User: What surface of ribonuclease VapC does this minibinder cover?

Target: MTVIVDAAPLVALGDARDPQHDAILGILEAEAGRLVVPAPVTAEVDHLLRRHGGPQAARRFLEDLVEARFDVPTLSRDEYEMALATHNKYADLDLGLADLSVVVLAYRYRTRRLLTFDDRHFRTVEPLQGGTFSLFPADA

Starting binder: DDDDEEEEYEEFLEYLDDKQDSHRRMMRIKYKALNKMREELEEAREEGGDPDEIEELEEELDDFQKHINEQARGYKEFMSRVRRRGRRRFGR

Predicted complex (target, then binder):
Amino acid sequence: MTVIVDAAPLVALGDARDPQHDAILGILEAEAGRLVVPAPVTAEVDHLLRRHGGPQAARRFLEDLVEARFDVPTLSRDEYEMALATHNKYADLDLGLADLSVVVLAYRYRTRRLLTFDDRHFRTVEPLQGGTFSLFPADA
Amino acid sequence: DDDDEEEEYEEFLEYLDDKQDSHRRMMRIKYKALNKMREELEEAREEGGDPDEIEELEEELDDFQKHINEQARGYKEFMSRVRRRGRRRFGR
């Protein structure tokens, strides 16, 4: 139902010419409609779009944010404490803030469903509520 | 000149159409998902499912409906501003 979205799949969703675009749309139609983009992930999306799609692609993403196309929550102070604890638990992975925000917001939204291409990190990291993440599109 | 301005206006109209098409597609996906959630909730109620699970489905449905409403409002407000800027830029 709710899916927490990492940067690369969101870039693919926003560009019909991206080779993964149709796969990502297919996942949304099959698995969920609600997309939660952690606020730290939006900076990464902007960077990737500017580098690979140019300023017009990045501007369209900003327009998506203004249109409220995605839920774009920030982390609370307590949630940053959870992110730090997760980082320390998986110190060998050296998880960045964007990855950590995905883990923490998956807990807030009570979901194990992630839209990500980063199987290496998210196959290892356990959801804070237990179990395992479902990684789309790989697990579809 | 007049040809350049007309070409810019036509590009503006294409931009508006692209935004509308993109918005309609995403809303269609989300309404389909919303309707599926409603069916799951109704099925759970008819089967006498766990009250806690039913409450969670009700909360998720309500939250998703609110999200859809926010997107519809955000799109409408954004497009209103864009069209107003276009009228100032192009006189139409």
């Amino acid at each position: 139902m709710t899916v927490i979205v990492d940067a690369a799949p969101l870039v693919a969703l926003g560009d019909a010419r991206d080779p993964q675009h149709d796969a990502i749309l297919g996942i949304l139609e099959a698995e969920a409609g609600r997309l939660v983009v952690p606020a730290p992930v939006t900076a990464e999306v902007d960077h990737l779009l500017r580098r690979h799609g140019g300023p017009q692609a990045a501007r369209r993403f900003l327009e998506d944010l203004v249109e409220a196309r995605f839920d774009v929550p920030t982390l609370s102070r307590d949630e940053y404490e959870m992110a730090l604890a997760t980082h320390n638990k998986y110190a060998d992975l050296d998880l960045g803030l964007a990855d950590l925000s995905v883990v923490v917001l998956a807990y807030r939204y009570r979901t194990r469903r992630l839209l990500t291409f980063d199987d290496r990190h998210f196959r290892t990291v356990e959801p804070l509520q237990g179990g395992t993440f479902s990684l789309f599109p790989a697990d579809a | 000149d007049d040809d350049d301005e007309e070409e810019e206006y036509e590009e503006f109209l294409e931009y508006l159409d692209d935004k509308q098409d993109s918005h309609r597609r995403m809303m269609r996906i989300k309404y389909k998902a919303l309707n599926k959630m409603r069916e799951e909730l109704e099925e759970a109620r008819e089967e006498g499912g766990d009250p806690d699970e039913i409450e969670e489905l009700e909360e998720e449905l309500d939250d998703f409906q609110k999200h859809i409403n926010e997107q519809a409002r955000g799109y409408k407000e954004f497009m209103s501003r864009v069209r107003r800027r276009g009228r100032r830029r192009f006189g139409r």

Advisor: Its two helices cover the target's acidic E63 and E67, the loop from A68 to D71, and the stretch from L28 to R34. All structures and binding outcomes here are computed, and none comes from a measurement.

User: What happens with K to L at position 19 and G to P at position 74?

Advisor: Predicted binding is much weaker, and no reliable complex emerges. Leucine cannot keep binder K19's salt bridges to target E63 and E67, and proline may distort the second helix. Either mutation could be responsible.

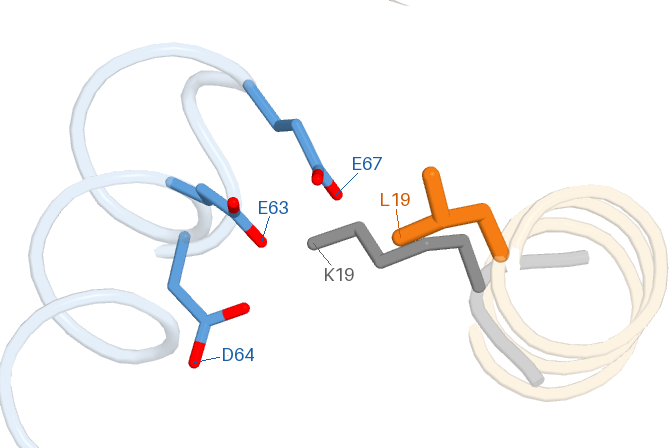
K to L at position 19 on the earlier pose, with the old side chain gray, the new one orange, and target E63, D64 and E67 blue. Only one of the repeated predictions is pictured each time, with dashes for its possible hydrogen bonds; the text follows the consensus of the predictions, so the two can differ.

User: How about A to V at position 33 with E to Q at position 59?

Advisor: The pair is expected to hurt badly, leaving the binder's placement uncertain. Valine may crowd target A32 and G33, which alanine only grazes, while glutamine removes the charge behind a salt bridge to target R110.

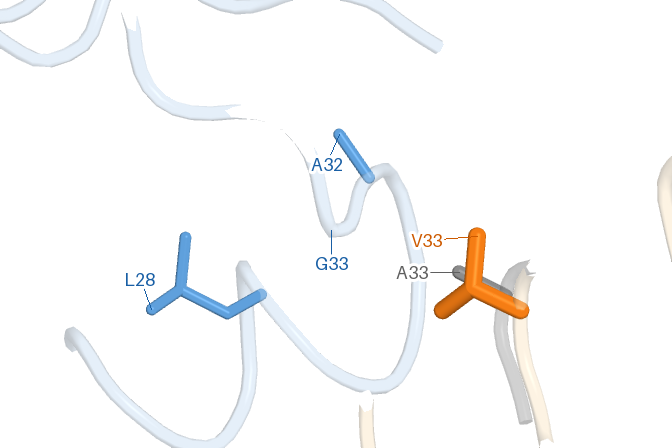
A to V at position 33 on the earlier pose, with target L28, A32 and G33.

User: And A to I at position 33 with Y to F at position 75?

Advisor: By the model, this is far less likely to bind, with no dependable pose. Isoleucine may be too bulky beside target G33, but the trial also removes a hydroxyl near target E67.

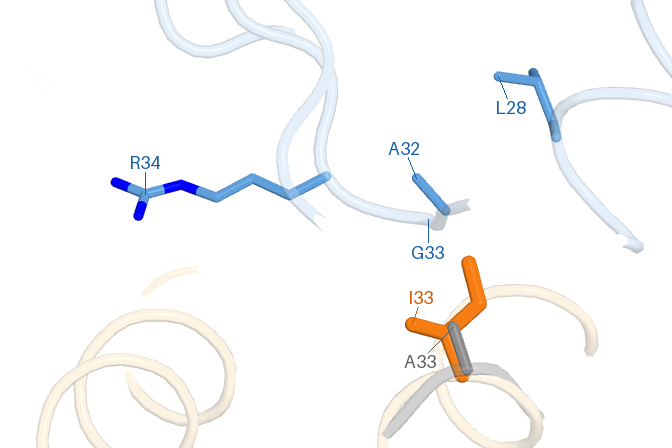
A to I at position 33 on the earlier pose, with target L28, A32, G33 and R34.

User: What does K to R at position 30 do?

Advisor: Predicted affinity is much lower. Binder K30 hydrogen-bonds to the backbone of target R69. Arginine's broader tip may fit this loop poorly, though the variant's structure is too uncertain to tell.

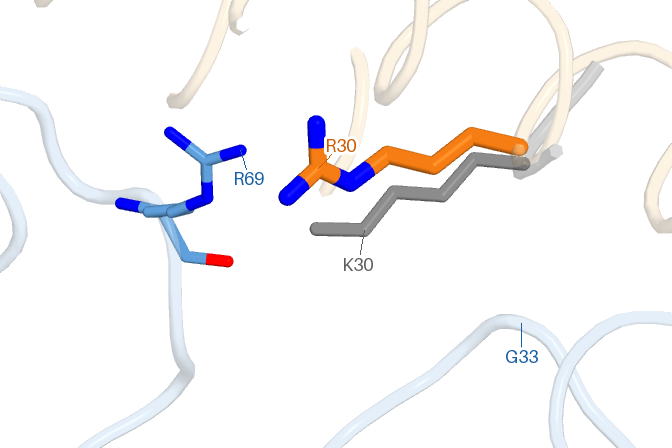
K to R at position 30 on the earlier pose, with target G33 and R69.

User: What about Y to F at position 75 alone?

Advisor: Predicted binding is far weaker, with no convincing placement. Binder Y75 only brushes target E67, so the contacts hardly explain it. Its hydroxyl may suit that polar edge.

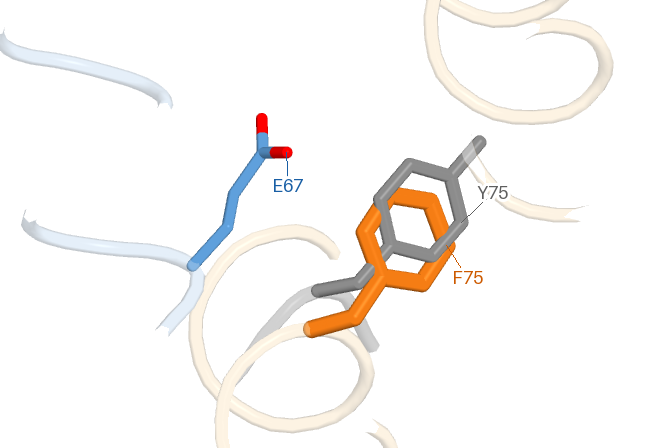
Y to F at position 75, beside target E67.

User: And K to P at position 36?

Advisor: This mutation is expected to hurt. The lysine lightly touches target A30, whereas proline makes no lasting contact. Lacking a backbone NH, proline may also disturb the first helix.

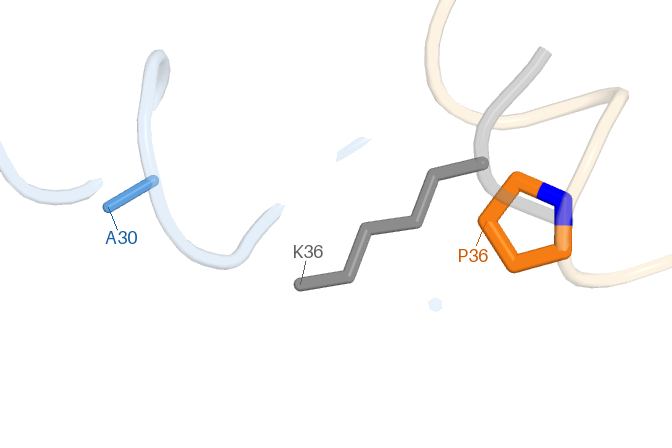
K to P at position 36, beside target A30.

User: What about K to R at position 19?

Advisor: Predicted binding is stronger, making this the best design so far. From the first helix, arginine keeps the salt bridges to target E63 and E67, adds one to D64 and rests against E63. Its broad charged group plausibly spans this acidic cluster better, despite the nearby positive target R69. Elsewhere, binder D63 and H67 settle against target R34, and H67 hydrogen-bonds to the backbone of target L35 while losing its packing against target D71.

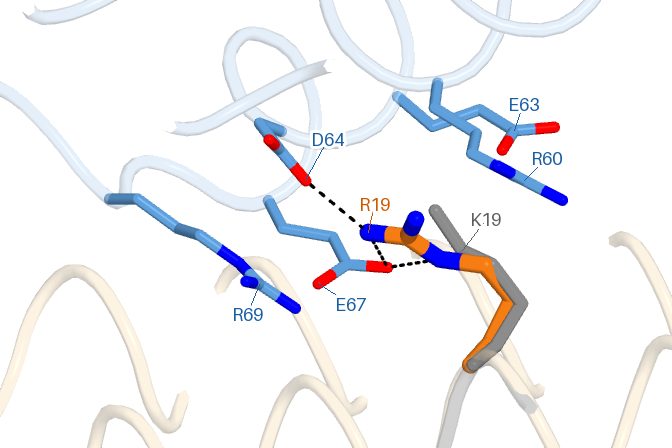
K to R at position 19, with target R60, E63, D64, E67 and R69.

User: Carrying R19 forward, what about E to R at position 56 and F to W at position 64?

Advisor: Predicted affinity drops sharply. Position 56, previously without a stable contact, now skims target R110, a like charge. Tryptophan keeps phenylalanine's packing against target R34 but loses G33. Binder R19, I29 and K30 also lose contacts, suggesting a shifted fit.

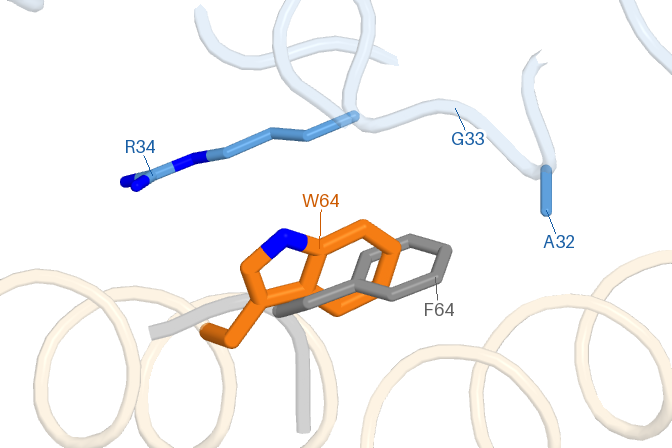
F to W at position 64, with target A32, G33 and R34.

User: And Q to M at position 71?

Advisor: The model makes binding much less likely. Methionine lies against target A68 and R69 as glutamine does, but binder D63 and H67 lose their packing on target R34, and the bond to target L35 goes. The polar amide may help seat the second helix.

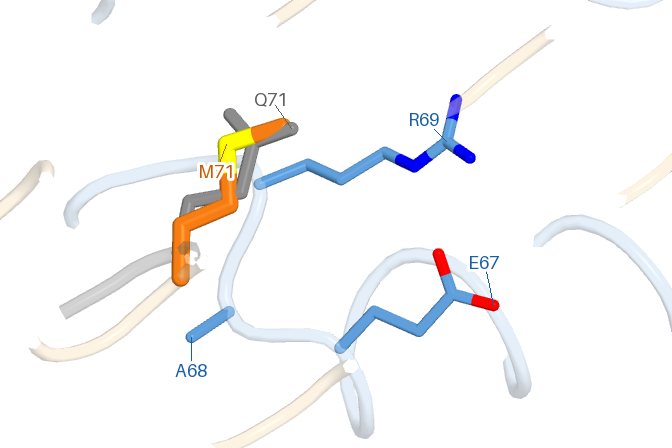
Q to M at position 71, with target E67, A68 and R69.

User: How does H to Q at position 23 fare?

Advisor: It is expected to hurt considerably. Histidine grazes target E67 and R69, and glutamine only R69. Binder R19 loses packing and nears the positive target R60, while binder D63 and H67 loosen from target R34. The ring may therefore support the fit indirectly.

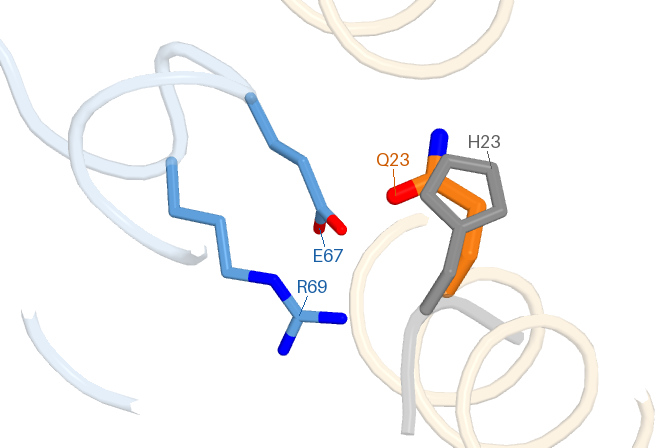
H to Q at position 23, with target E67 and R69.

User: What about K to Y at position 30 with D to E at position 63?

Advisor: Predicted binding is much weaker. Tyrosine retains the backbone bond to target R69 and adds packing against L35, but the longer glutamate gives up aspartate's salt bridge and packing with target R34. Binder R19 also loses its bridge to target E63. Neither mutation is isolated here.

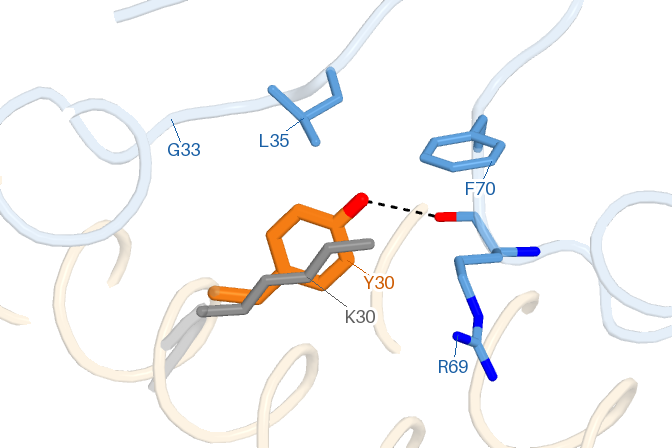
K to Y at position 30, with target G33, L35, R69 and F70.

User: And Y to H at position 15?

Advisor: Predicted affinity is essentially unchanged. Histidine keeps the hydrogen bond to target E63 without tyrosine's packing, which suggests that packing is dispensable. The best design so far retains Y15.

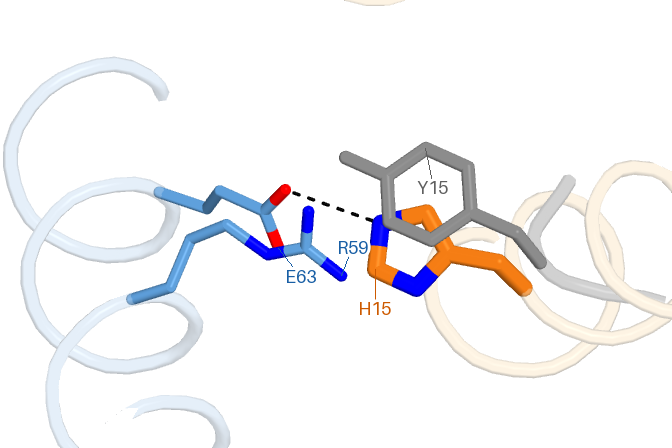
Y to H at position 15, with target R59 and E63.

User: What about K to R at position 30 with Y to H at position 75?

Advisor: This is far less likely to bind, by the model. Arginine keeps the backbone bond to target R69, and histidine gains a hydrogen bond and packing with target E67. However, binder D63 and H67 lose contacts with target R34 and L35, which may outweigh that gain.

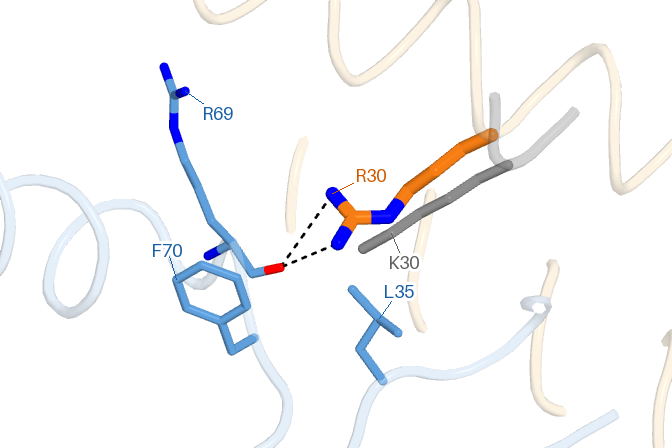
K to R at position 30, with target L35, R69 and F70.

User: And R to L at position 19 with E to D at position 56?

Advisor: Predicted affinity is far lower, and no trustworthy pose remains. Binder E56 has no steady partner, so the likelier cause is leucine, which cannot form arginine's salt bridges to target E63, D64 and E67.

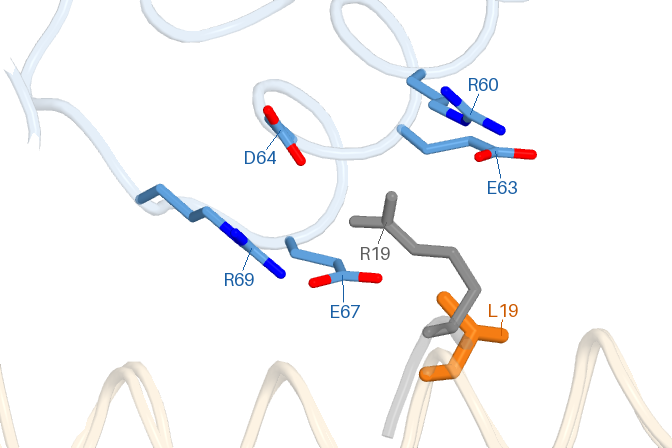
R to L at position 19 on the earlier pose, with target E63, D64 and E67.

User: How about K to R at position 36 with E to K at position 70?

Advisor: Predicted affinity is higher, and this becomes the best design so far. Where binder K36 only brushes target A30, arginine nestles against it and hydrogen-bonds to the backbones of target E29, A30 and A32. Carbonyls exposed at a helix end suit such a donor. Binder position 70 trades faint contact with target E67 and A68 for a salt bridge to target D71. Either mutation, or both, could supply the gain.

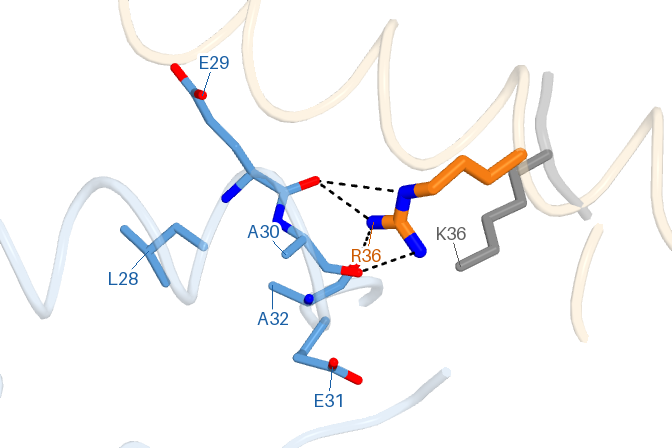
K to R at position 36, with target L28 through A32.

User: Keeping R36 and K70 too, what about K to L at position 32 and E to L at position 60?

Advisor: The pair is expected to hurt greatly. Binder K32 and E60 lightly touch target E29 and M1, respectively, and neither leucine finds a stable partner. Such small contact changes explain little, though exposed hydrophobic side chains may be costly.

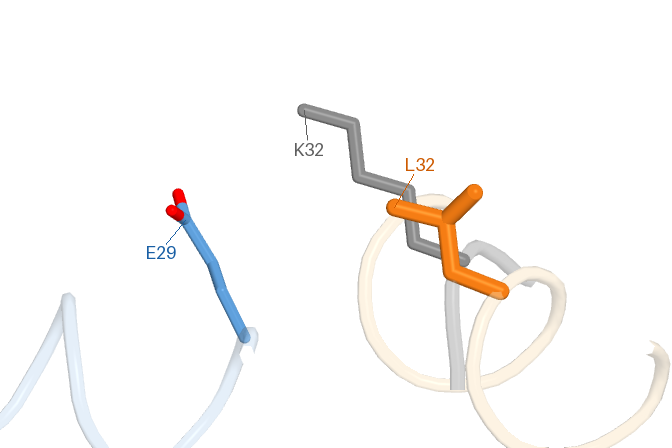
K to L at position 32, beside target E29.

User: What does K to R at position 30 do in this background?

Advisor: Predicted binding is again much weaker. The backbone bond to target R69 survives, but binder D63 loses its hold on target R34, and binder H67 its bond to target L35. Despite new contacts at target E67 and D71, the larger tip seems to unsettle its neighbours.

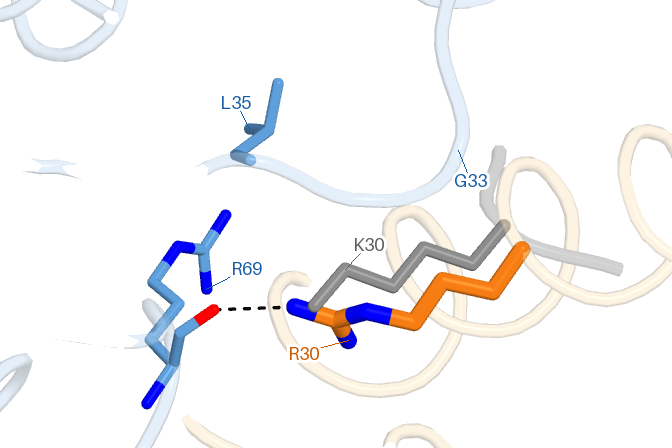
K to R at position 30, with target G33, L35 and R69.

User: And Y to Q at position 15 with I to F at position 29?

Advisor: Modelled affinity falls steeply, with no reliable placement. Phenylalanine may overfill isoleucine's space against target L28 and E29, and glutamine may miss tyrosine's hydrogen bond to target E63. This trial cannot separate them.

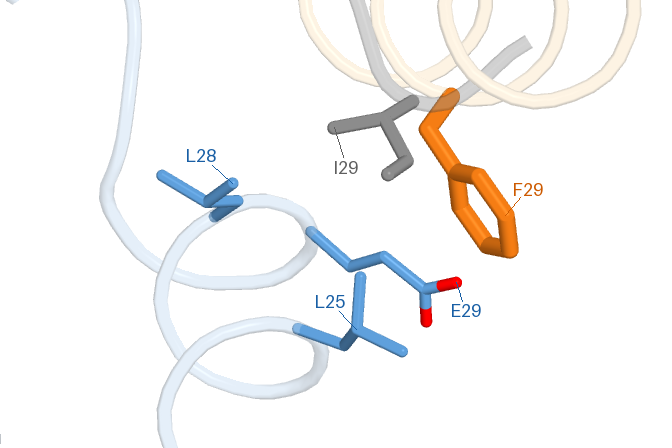
I to F at position 29 on the earlier pose, with target L25, L28 and E29.

User: Which design is best overall?

Advisor: The one carrying K to R at position 19, K to R at position 36 and E to K at position 70. Its predicted binding is far stronger than the starting design's, and its interface is confidently modelled.

Final binder: DDDDEEEEYEEFLEYLDDRQDSHRRMMRIKYKALNRMREELEEAREEGGDPDEIEELEEELDDFQKHINKQARGYKEFMSRVRRRGRRRFGR

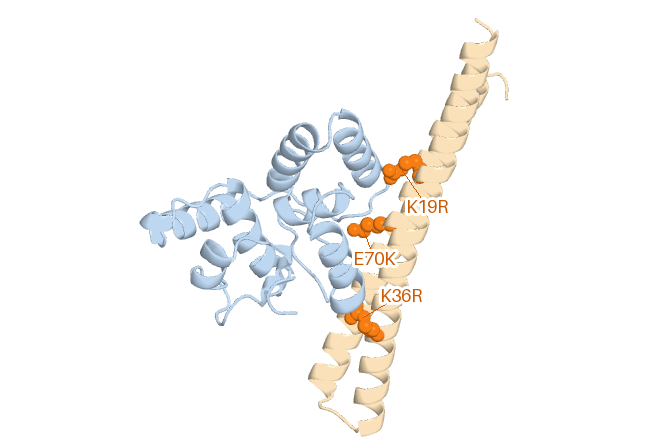
The final complex, with the target pale blue, the binder pale orange and side chains that differ from the start as orange spheres.

User: What does this target want from a binder?

Advisor: On the binder's first helix, the predictions favor arginine at position 19 for target E63, D64 and E67, lysine at 30 for the backbone of target R69, and tyrosine or histidine at 15 for target E63. They favor, as a pair, arginine at 36 for the target backbone around A30 and lysine at 70 for target D71.

On the second helix, binder D63 and H67 hold target R34 and L35, contacts that often fade when predicted binding weakens. Binder I29, F64 and F78 supply hydrophobic packing, though none is tested alone, and the model prefers H23, Q71 and Y75 to their replacements.

The predictions argue against proline in the helices and arginine at 30. Less certainly, since the mutations come in pairs, they also disfavor extra bulk at 29, 33 or 64 and leucine in place of charged residues.